An aspartate juts from a helix of this bacterial MbtH domain-containing protein, a charged spot among leucine, isoleucine, methionine and tryptophan side chains. Here a 114-residue nanobody is mutated against that surface. All structures and outcomes come from computation, and none has been measured in an experiment.

Target: MSWGDETTVFDVVINHEEQYSIWPSYKPIPEGWRAVGRQGPKAECLAYIDEVWTDMRPLSLRRAMEAREAGGDAPAAQ

Starting nanobody: DVQLQESGGGLVQAGGSLRLSCAASGSISSFIILGWWRQAPGKEREFVARINILGSTTLADSVKGRFTISIDSAENTLALQMNRLKPEDTAVYYCFAAFLDTYWGQGTQVTVSS

Predicted structure:
Amino acid sequence: MSWGDETTVFDVVINHEEQYSIWPSYKPIPEGWRAVGRQGPKAECLAYIDEVWTDMRPLSLRRAMEAREAGGDAPAAQ
Amino acid sequence: DVQLQESGGGLVQAGGSLRLSCAASGSISSFIILGWWRQAPGKEREFVARINILGSTTLADSVKGRFTISIDSAENTLALQMNRLKPEDTAVYYCFAAFLDTYWGQGTQVTVSS
């Protein structure tokens, strides 16, 4: 897929797992994703993602790991 | 259908180097971010390095100055050059690629002996 030319405007989009992507602003955003409110050229959208998406673990995994830690030192197995 | 396959792992002495590669079944340019995570025994998977499709890189503090991430468009591969390896770098290394969804490889073992 071509990522458009240098004038293509993108939305930064996020899903319910707090994962980020970009999407052309002239197309409907795919099911399961929503705009975060940042829009612009591809380079600006990617720079924003680099800045904000620092813990790339899906949200559900993060919550599962926090629950194990809250229950004490989690075992290494299974 | 995206498939990622790591290679280049193995056993190396501390201070040595390894170069990991990740081959993709589809075009690597179809993704916005590619990178590497690792998991040591009994530990959580941790971020190592990523590169966006414009070439901007981010590395974990623990590997800055020792590891380099790159894309080889001609070979359609992602690479991780690992220099000055330490026993603490021992882990299974996973490549990932992201566009909307995130795809993971099966992992390659890196073992650094002291």
């Amino acid at each position: 897929m071509s990522w458009g030319d240098e004038t293509t405007v993108f939305d930064v989009v996020i899903n319910h797992e707090e994962q980020y992507s970009i999407w052309p602003s002239y197309k409907p955003i795919p099911e399961g994703w929503r705009a975060v409110g940042r829009q612009g050229p591809k380079a600006e959208c990617l720079a924003y993602i680099d800045e904000v998406w620092t813990d790339m673990r899906p949200l559900s995994l993060r919550r599962a790991m926090e629950a194990r830690e809250a229950g004490g030192d989690a075992p290494a197995a299974q | 259908d995206v498939q990622l396959q790591e290679s280049g792992g193995g056993l190396v002495q501390a201070g040595g180097s390894l170069r990991l590669s990740c081959a993709a079944s589809g075009s690597i340019s179809s993704f916005i971010i590619l990178g590497w995570w690792r998991q040591a025994p009994g530990k959580e998977r941790e971020f190592v390095a990523r590169i966006n499709i414009l070439g901007s890189t981010t590395l974990a503090d623990s590997v800055k100055g020792r590891f380099t991430i790159s894309i080889d468009s001609a070979e359609n591969t992602l690479a991780l050059q690992m220099n000055r390896l330490k026993p603490e770098d021992t882990a299974v290394y996973y490549c990932f690629a992201a566009f909307l969804d995130t795809y993971w490889g099966q992992g390659t073992q890196v073992t650094v002996s002291s």

Numbering runs sequentially along each chain, with no antibody scheme. In the starting model, the nanobody's CDR2 loop faces the helix carrying that aspartate, the target's Asp50. CDR3 meets a target strand around Ser21, CDR1 reaches both regions, and framework residues cover the target's Met56. Every mutation is in the nanobody, and each design is compared with the reference, the best design so far, initially the starting sequence.

## Design 1: Ile33 and Phe96

Ile33→Lys in CDR1 comes with Phe96→Ile in CDR3. The original residues rest against the target's Trp53 and Met56, respectively. Computed binding drops sharply, and the model cannot place the nanobody reliably. Putting a charge against a tryptophan in a hydrophobic patch is a plausible cause, though the lost phenyl ring may matter too.

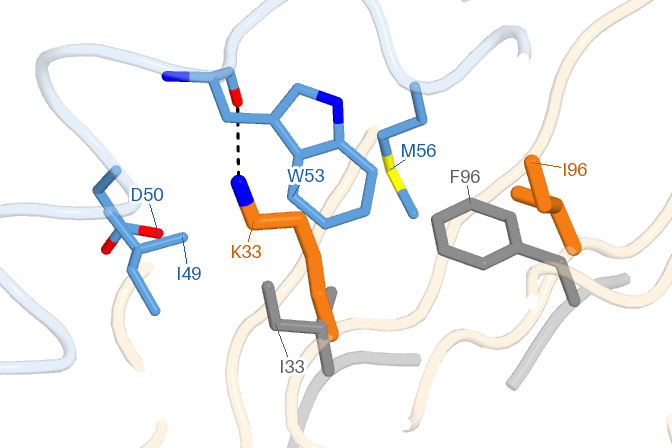
Ile33→Lys and Phe96→Ile near target Asp50, Trp53 and Met56, with old side chains gray, new ones orange and target residues blue. Dashes in these pictures mark polar contacts in a single prediction; the text counts only contacts that most of the models share.

## Design 2: Ser30 and Leu54

Ser30→Asn alters a CDR1 residue that grazes the target's Trp3, while Leu54→Ser replaces a CDR2 leucine lying on target Ala43 and Leu46. The design scores below the reference. Asn30 stays peripheral, Ser54 only brushes the helix, and the nanobody's Leu100 loses its backbone hydrogen bond to target Ser21. Serine is probably too small and polar for this spot.

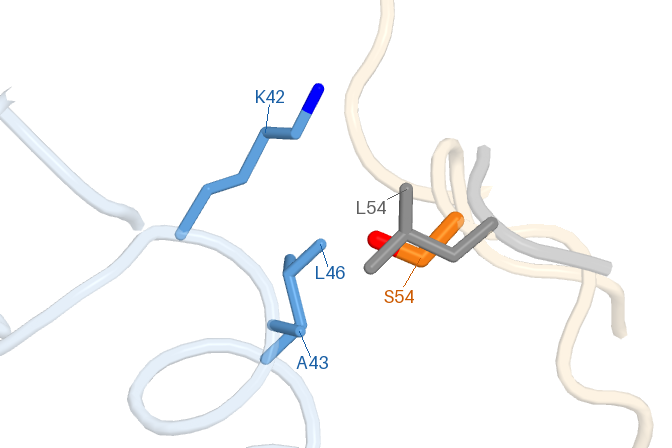
Leu54→Ser beside target Lys42, Ala43 and Leu46.

## Design 3: Ile33 and Leu54

Ile33→Val and Leu54→Ala shorten the side chains touching target Trp53 and the Ala43/Leu46 pair. This version underperforms in silico. Val33 now contacts target Met56 instead, Ala54 scarcely reaches target Leu46, and several other contacts disappear. Both replacements are nonpolar, which suggests that size matters as well.

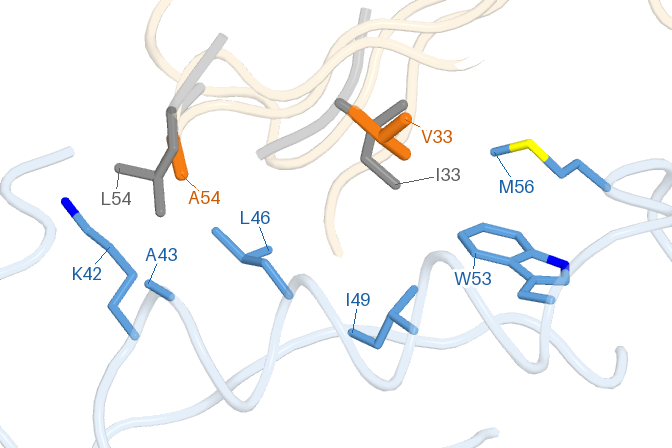
Leu54→Ala and Ile33→Val with target Ala43, Leu46, Trp53 and Met56.

## Design 4: Arg50 and Leu100

Arg50→Glu reverses the charge of a CDR2 residue that hydrogen-bonds to the backbone of target Asp50 and Trp53 and leans on Met56. Leu100→Thr changes the CDR3 residue touching target Ser21, Trp23 and Trp33. The pair scores far below the reference, with no dependable binding arrangement. Glutamate cannot donate arginine's hydrogen bonds and would likely repel the target's Asp50, while threonine offers the tryptophans less surface.

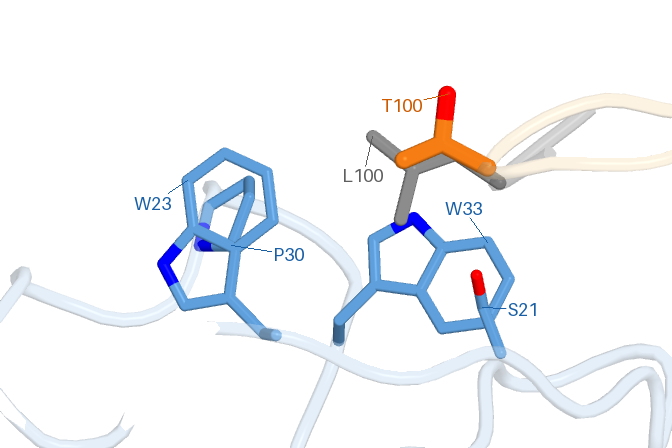
Leu100→Thr, overlaid on the reference pose, near target Ser21, Trp23 and Trp33.

## Design 5: Leu100 and Asp101

Leu100→Val trims the side chain against target Trp23 and Trp33, and Asp101→Asn neutralizes a neighbor that skims the latter. Computed binding goes down. Val100 keeps only target Trp33, giving up Trp23 and the backbone bond to Ser21, and Asn101 makes no lasting contact. Valine seems too short to span both rings.

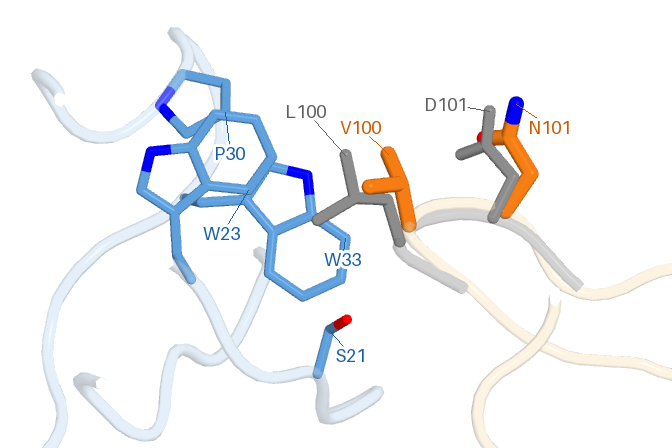
Leu100→Val and Asp101→Asn near target Ser21, Trp23, Pro30 and Trp33.

## Design 6: Ile32 and Leu100

Ile32→Arg replaces a CDR1 residue nestled among target Trp3, Ser21, Ile22 and Leu46, and Leu100→Phe puts a ring by target Trp23 and Trp33. The design underperforms badly in silico, and its position on the target becomes uncertain. A long, charged arginine probably fits poorly in that mostly nonpolar niche, although phenylalanine could also crowd its site.

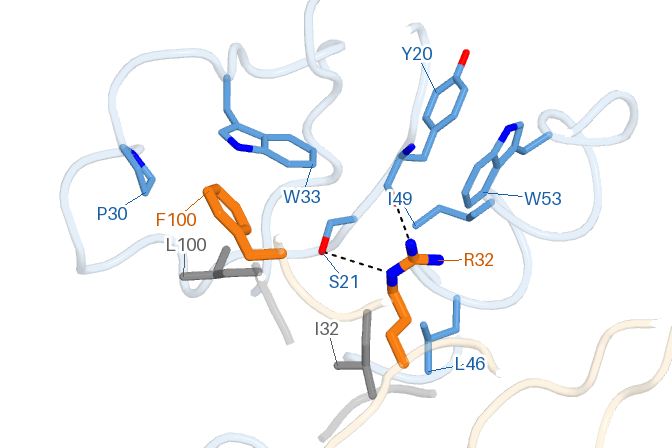
Ile32→Arg and Leu100→Phe with target Ser21, Trp33, Leu46 and Trp53.

## Design 7: Ile32 and Leu54

Ile32→Val and Leu54→Val each remove a carbon from a residue touching target Leu46. The result scores below the reference. Val32 holds target Trp3 and Ile22 but loses Ser21 and Leu46, while Val54 keeps Leu46 and loses Ala43. The nanobody's Arg50 also drops its bond to the target Asp50 backbone. Looser packing along the helix is the likely explanation.

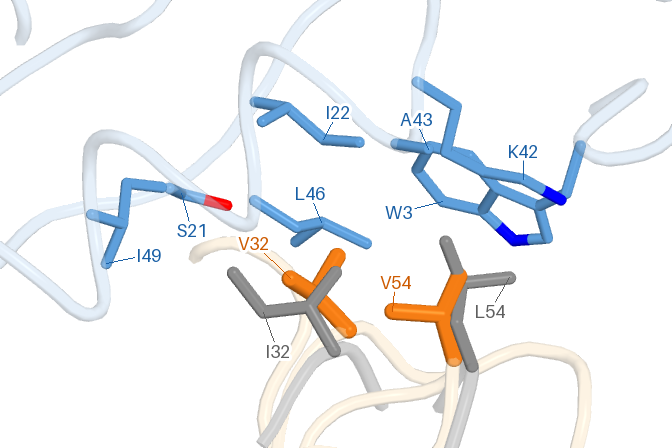
Ile32→Val and Leu54→Val among target Trp3, Ile22, Ala43 and Leu46.

## Design 8: Arg50 and Ser56

Arg50→Leu and Ser56→Arg change two CDR2 residues that hydrogen-bond to target Asp50, through its backbone and side chain respectively. Computed binding falls steeply, and no trustworthy complex emerges. The loop's net charge is unchanged, which suggests that the placement of its hydrogen-bond donors matters.

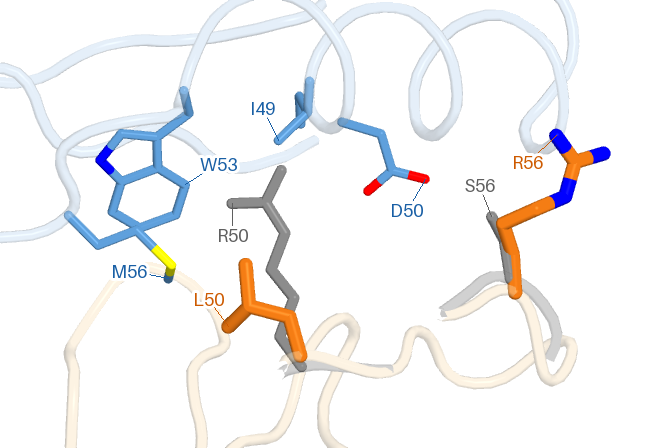
Arg50→Leu and Ser56→Arg, overlaid on the reference pose, near target Asp50, Trp53 and Met56.

## Design 9: Ser29 and Leu100

Ser29→Thr alters a CDR1 residue with a backbone hydrogen bond to target Trp3, and Leu100→Met revisits the site at target Trp23 and Trp33. The design scores about level with the reference, which stays in place. Thr29 loses its bond, while Met100 preserves leucine's contacts and adds target Pro30. A long, flexible, nonpolar side chain appears acceptable here.

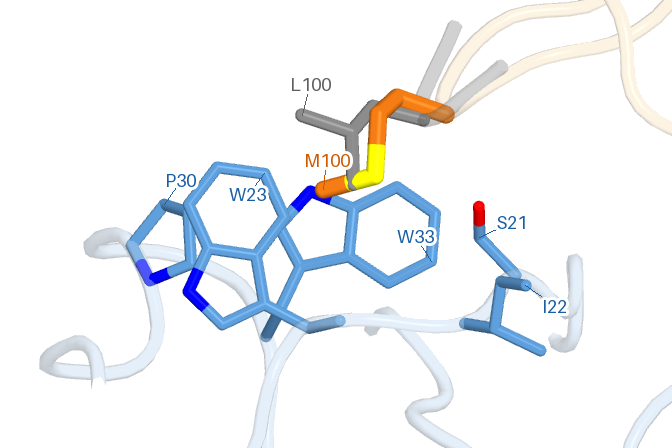
Leu100→Met against target Ser21, Trp23, Pro30 and Trp33.

## Design 10: Ser30 and Thr58

Ser30→Asp changes the residue grazing target Trp3, and Thr58→Ile a CDR2 residue with no consistent target contact. Computed binding goes up, and this becomes the reference. Asp30 has no regular partner, but Ile58 now lies against target Asp50. That added packing may explain the gain, although the mutations are not tested separately and the nanobody's Trp37 loses touch with target Met56.

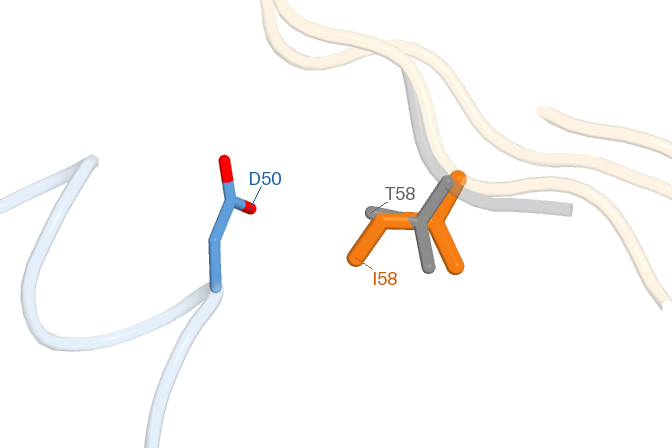
Thr58→Ile beside target Asp50.

## Design 11: Asn52 and Ile58

Asn52→Ser shortens a CDR2 residue hydrogen-bonded to target Asp50, and Ile58→Asp replaces the side chain resting on it. This design scores far below the reference and finds no convincing docking position. Two neighboring carboxylates probably repel, and serine may fall short of asparagine's bond.

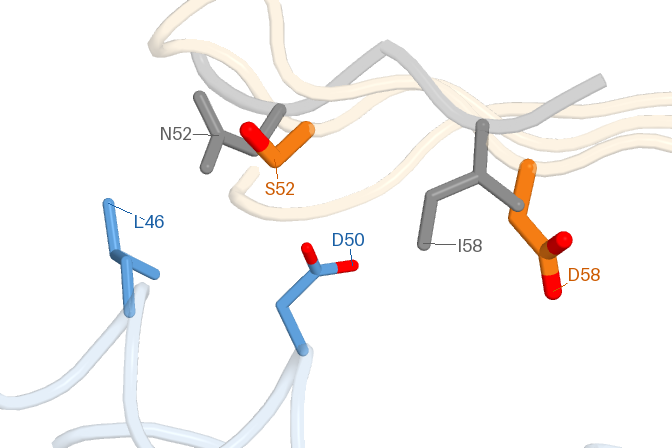
Asn52→Ser and Ile58→Asp near target Leu46 and Asp50.

## Design 12: Leu54 and Ile58

Leu54→Val shortens the contact with target Ala43 and Leu46, while Ile58→Arg brings a positive charge to target Asp50. In silico, the pair underperforms by a wide margin. Val54 touches only target Leu46. Arg58 bonds to the target's Asp50 backbone and contacts its Thr54, and CDR1 gains bonds to the target's N-terminus. Thinner packing may contribute, but the contacts do not explain so large a drop.

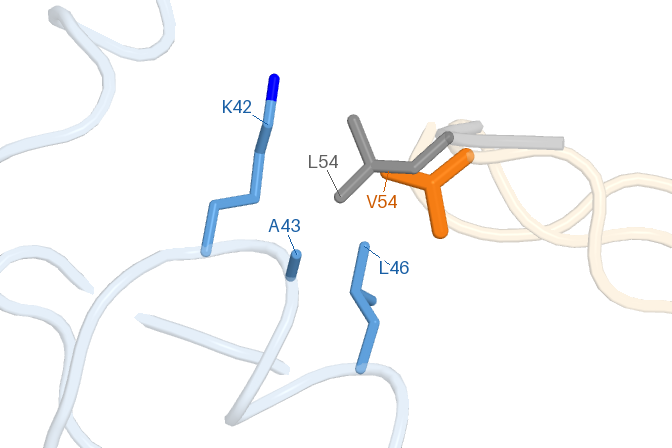
Leu54→Val beside target Lys42, Ala43 and Leu46.

## Design 13: Ser29 and Ala98

Ser29→Asp in CDR1 and Ala98→Thr in CDR3 change residues with no stable target contact in the current reference. The design outperforms it in silico and takes its place. Asp29 skims target Met1 and Trp3, and Thr98 grazes target Trp53. The backbone bond to target Ser21 passes from Leu100 to Phe99, and these two gain contacts with target Pro30 and Trp3, respectively. The benefit may be indirect, from a resettled CDR3.

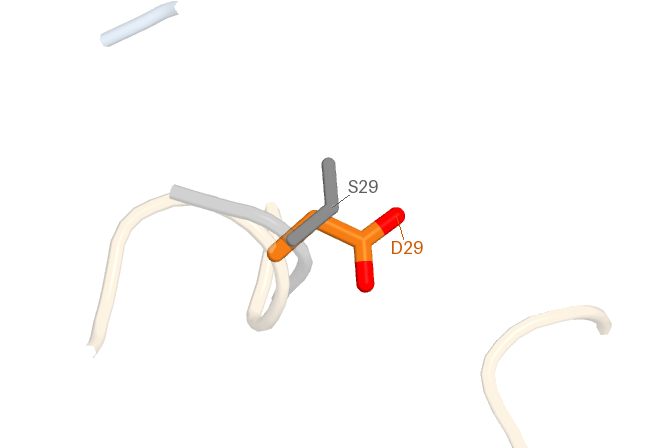
Ser29→Asp, with no target residue close enough to be drawn.

## Design 14: Asn52 and Ile58

Asn52→Phe and Ile58→Arg replace a hydrogen bond and a packing contact to target Asp50. Computed binding goes down heavily. Phe52 spreads over target Leu46, Ile49 and Asp50, and Arg58 forms a salt bridge with that aspartate, but the nanobody's Arg50 loses its bond to the target Trp53 backbone. Covering a carboxylate with a ring that cannot donate a hydrogen bond may cost more than the bridge returns.

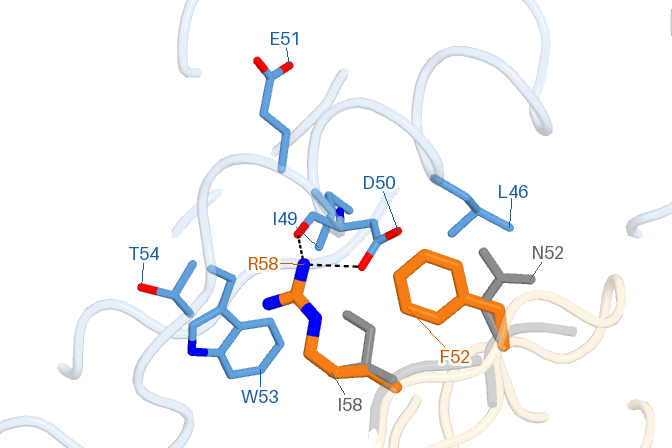
Asn52→Phe and Ile58→Arg around target Leu46, Ile49, Asp50 and Trp53.

## Design 15: Phe96 and Thr102

Phe96→Met changes the CDR3 residue on target Met56, and Thr102→Lys lengthens one that just reaches target Gln19. The design scores above the reference and replaces it. Lys102 hydrogen-bonds to target Gln19 and the Met56 backbone. Met96 keeps its contact with that methionine, joined by the nanobody's Ile33 and Trp37. Lysine's reach and methionine's flexibility could both help.

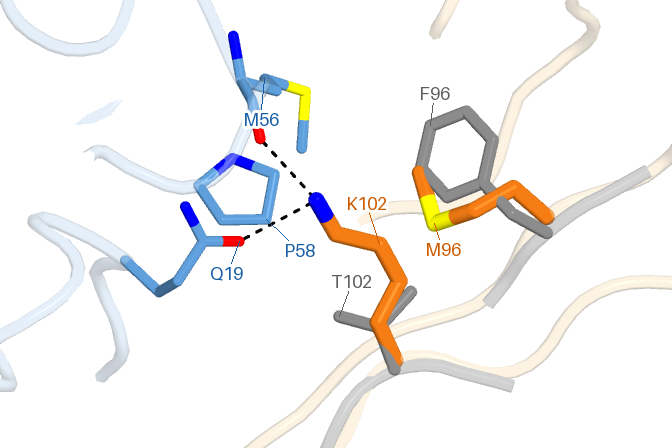
Thr102→Lys and Phe96→Met with target Gln19, Met56 and Pro58.

## Design 16: Ser56 and Phe99

Ser56→Gly removes a hydroxyl bonded to target Asp50, while Phe99→Tyr adds one to the ring lying on target Trp23. Computed binding is essentially unchanged, so the reference stands. Gly56 hardly touches the aspartate, whereas Tyr99 keeps the old contacts and adds packing and a hydrogen bond at target Ile22. The changes may offset each other, or both may be minor.

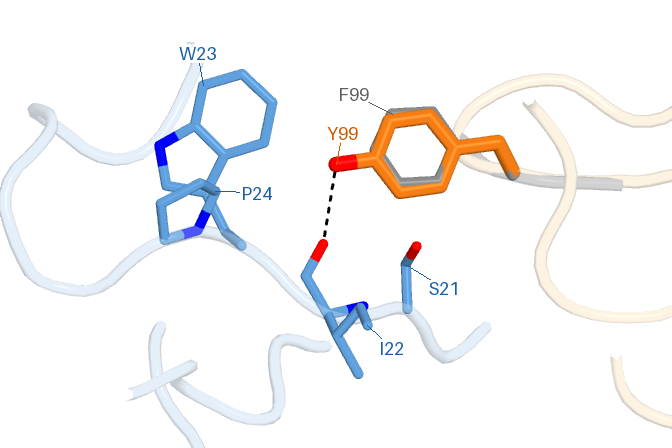
Phe99→Tyr along target Ser21, Ile22, Trp23 and Pro24.

## Design 17: Ile58 and Lys102

Ile58→Arg swaps the residue on target Asp50, and Lys102→Thr reverts the one bonded to target Gln19 and Met56. The design scores far below the reference. Thr102 loses both bonds, Arg58 bonds only to the aspartate's backbone, and the nanobody's Arg50 loses the salt bridge it makes to target Asp50 in the reference. Arg58 has now accompanied three large drops, perhaps by disturbing its fellow arginine, though it never appears alone.

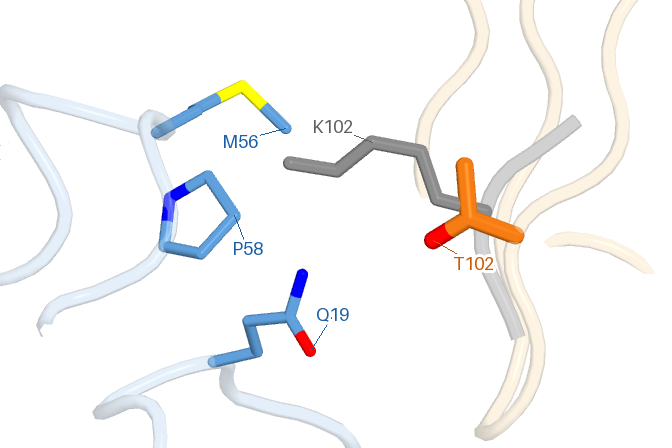
Lys102→Thr near target Gln19, Met56 and Pro58.

## Design 18: Asn52 and Leu100

Asn52→Arg enlarges a hydrogen-bond donor to target Asp50, and Leu100→Ile reshapes the contact with target Trp23 and Trp33. This variant strongly underperforms in silico. Ile100 keeps both tryptophans and adds target Pro30, while Arg52 forms a salt bridge with target Asp50 and bonds to the Ile49 and Trp53 backbone. However, the whole nanobody shifts, and its Ile32 leaves target Ile22 and Leu46. Arginine's bulk probably forces the move.

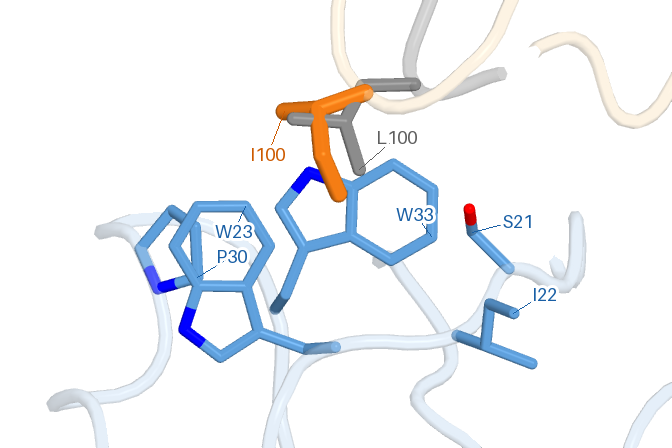
Leu100→Ile with target Ser21, Trp23, Pro30 and Trp33.

## Design 19: Leu54 and Met96

Leu54→Gln makes polar a residue now covering target Lys42, Ala43 and Leu46, and Met96→Tyr puts a ring back on target Met56. Computed binding goes down. Gln54 loses target Lys42. Tyr96 stays on the methionine, but the nanobody's Trp37 leaves it and Lys102 loses its bond to target Gln19. Tyrosine may crowd its neighbors, and glutamine may suit the helix less well than leucine.

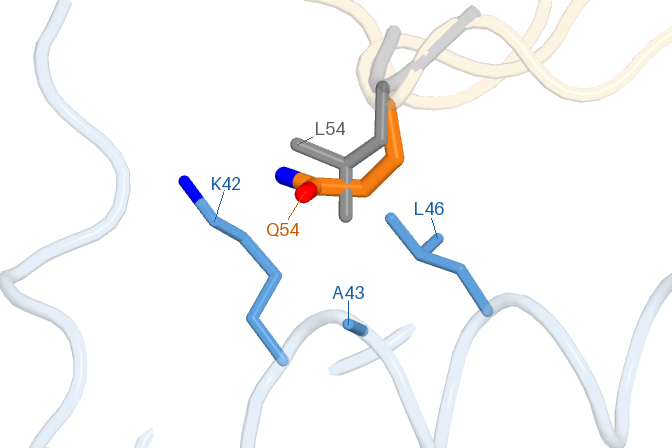
Leu54→Gln beside target Lys42, Ala43 and Leu46.

## The resulting nanobody

Design 15 is the best overall, scoring far above the start with a confidently predicted interface. It carries Ser29→Asp, Ser30→Asp, Thr58→Ile, Phe96→Met, Ala98→Thr and Thr102→Lys.

Its sequence: DVQLQESGGGLVQAGGSLRLSCAASGSIDDFIILGWWRQAPGKEREFVARINILGSTILADSVKGRFTISIDSAENTLALQMNRLKPEDTAVYYCMATFLDKYWGQGTQVTVSS

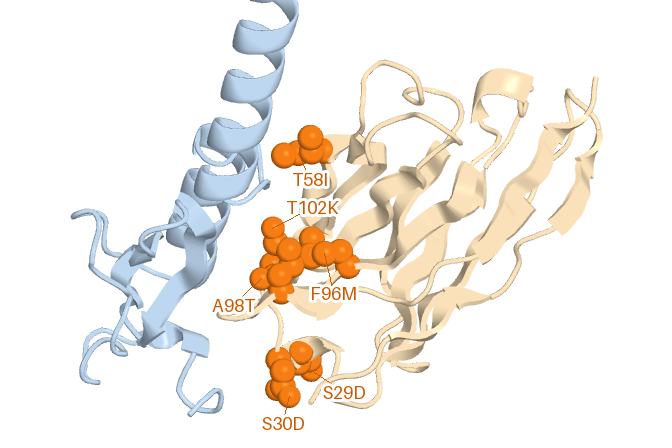
The final complex, with the target pale blue, the nanobody pale orange and the mutated side chains as orange spheres.

## What the target asks of a binder

Because mutations came in pairs, single-position preferences are inferences. Around the target's Asp50, the predictions favor the nanobody's Arg50 for a salt bridge, a compact donor in Asn52, and nonpolar Ile58 alongside. Ser56 adds a hydrogen bond but seems more dispensable.

Elsewhere they favor well-sized hydrophobic side chains: Ile32 and Leu54 against target Leu46, Ile33 on target Trp53, and Met96 with Trp37 on target Met56. The target's Trp23 and Trp33 suit leucine or methionine at nanobody position 100, beside an aromatic residue at 99. Lys102 supplies the reach to bond with target Gln19 and the Met56 backbone.

The predictions argue against shortening the nanobody's hydrophobic anchors, putting charges at its positions 32 or 33, or placing acids next to the target's Asp50. They also disfavor extra arginines at nanobody positions 52, 56 or 58, even where the model shows a new salt bridge.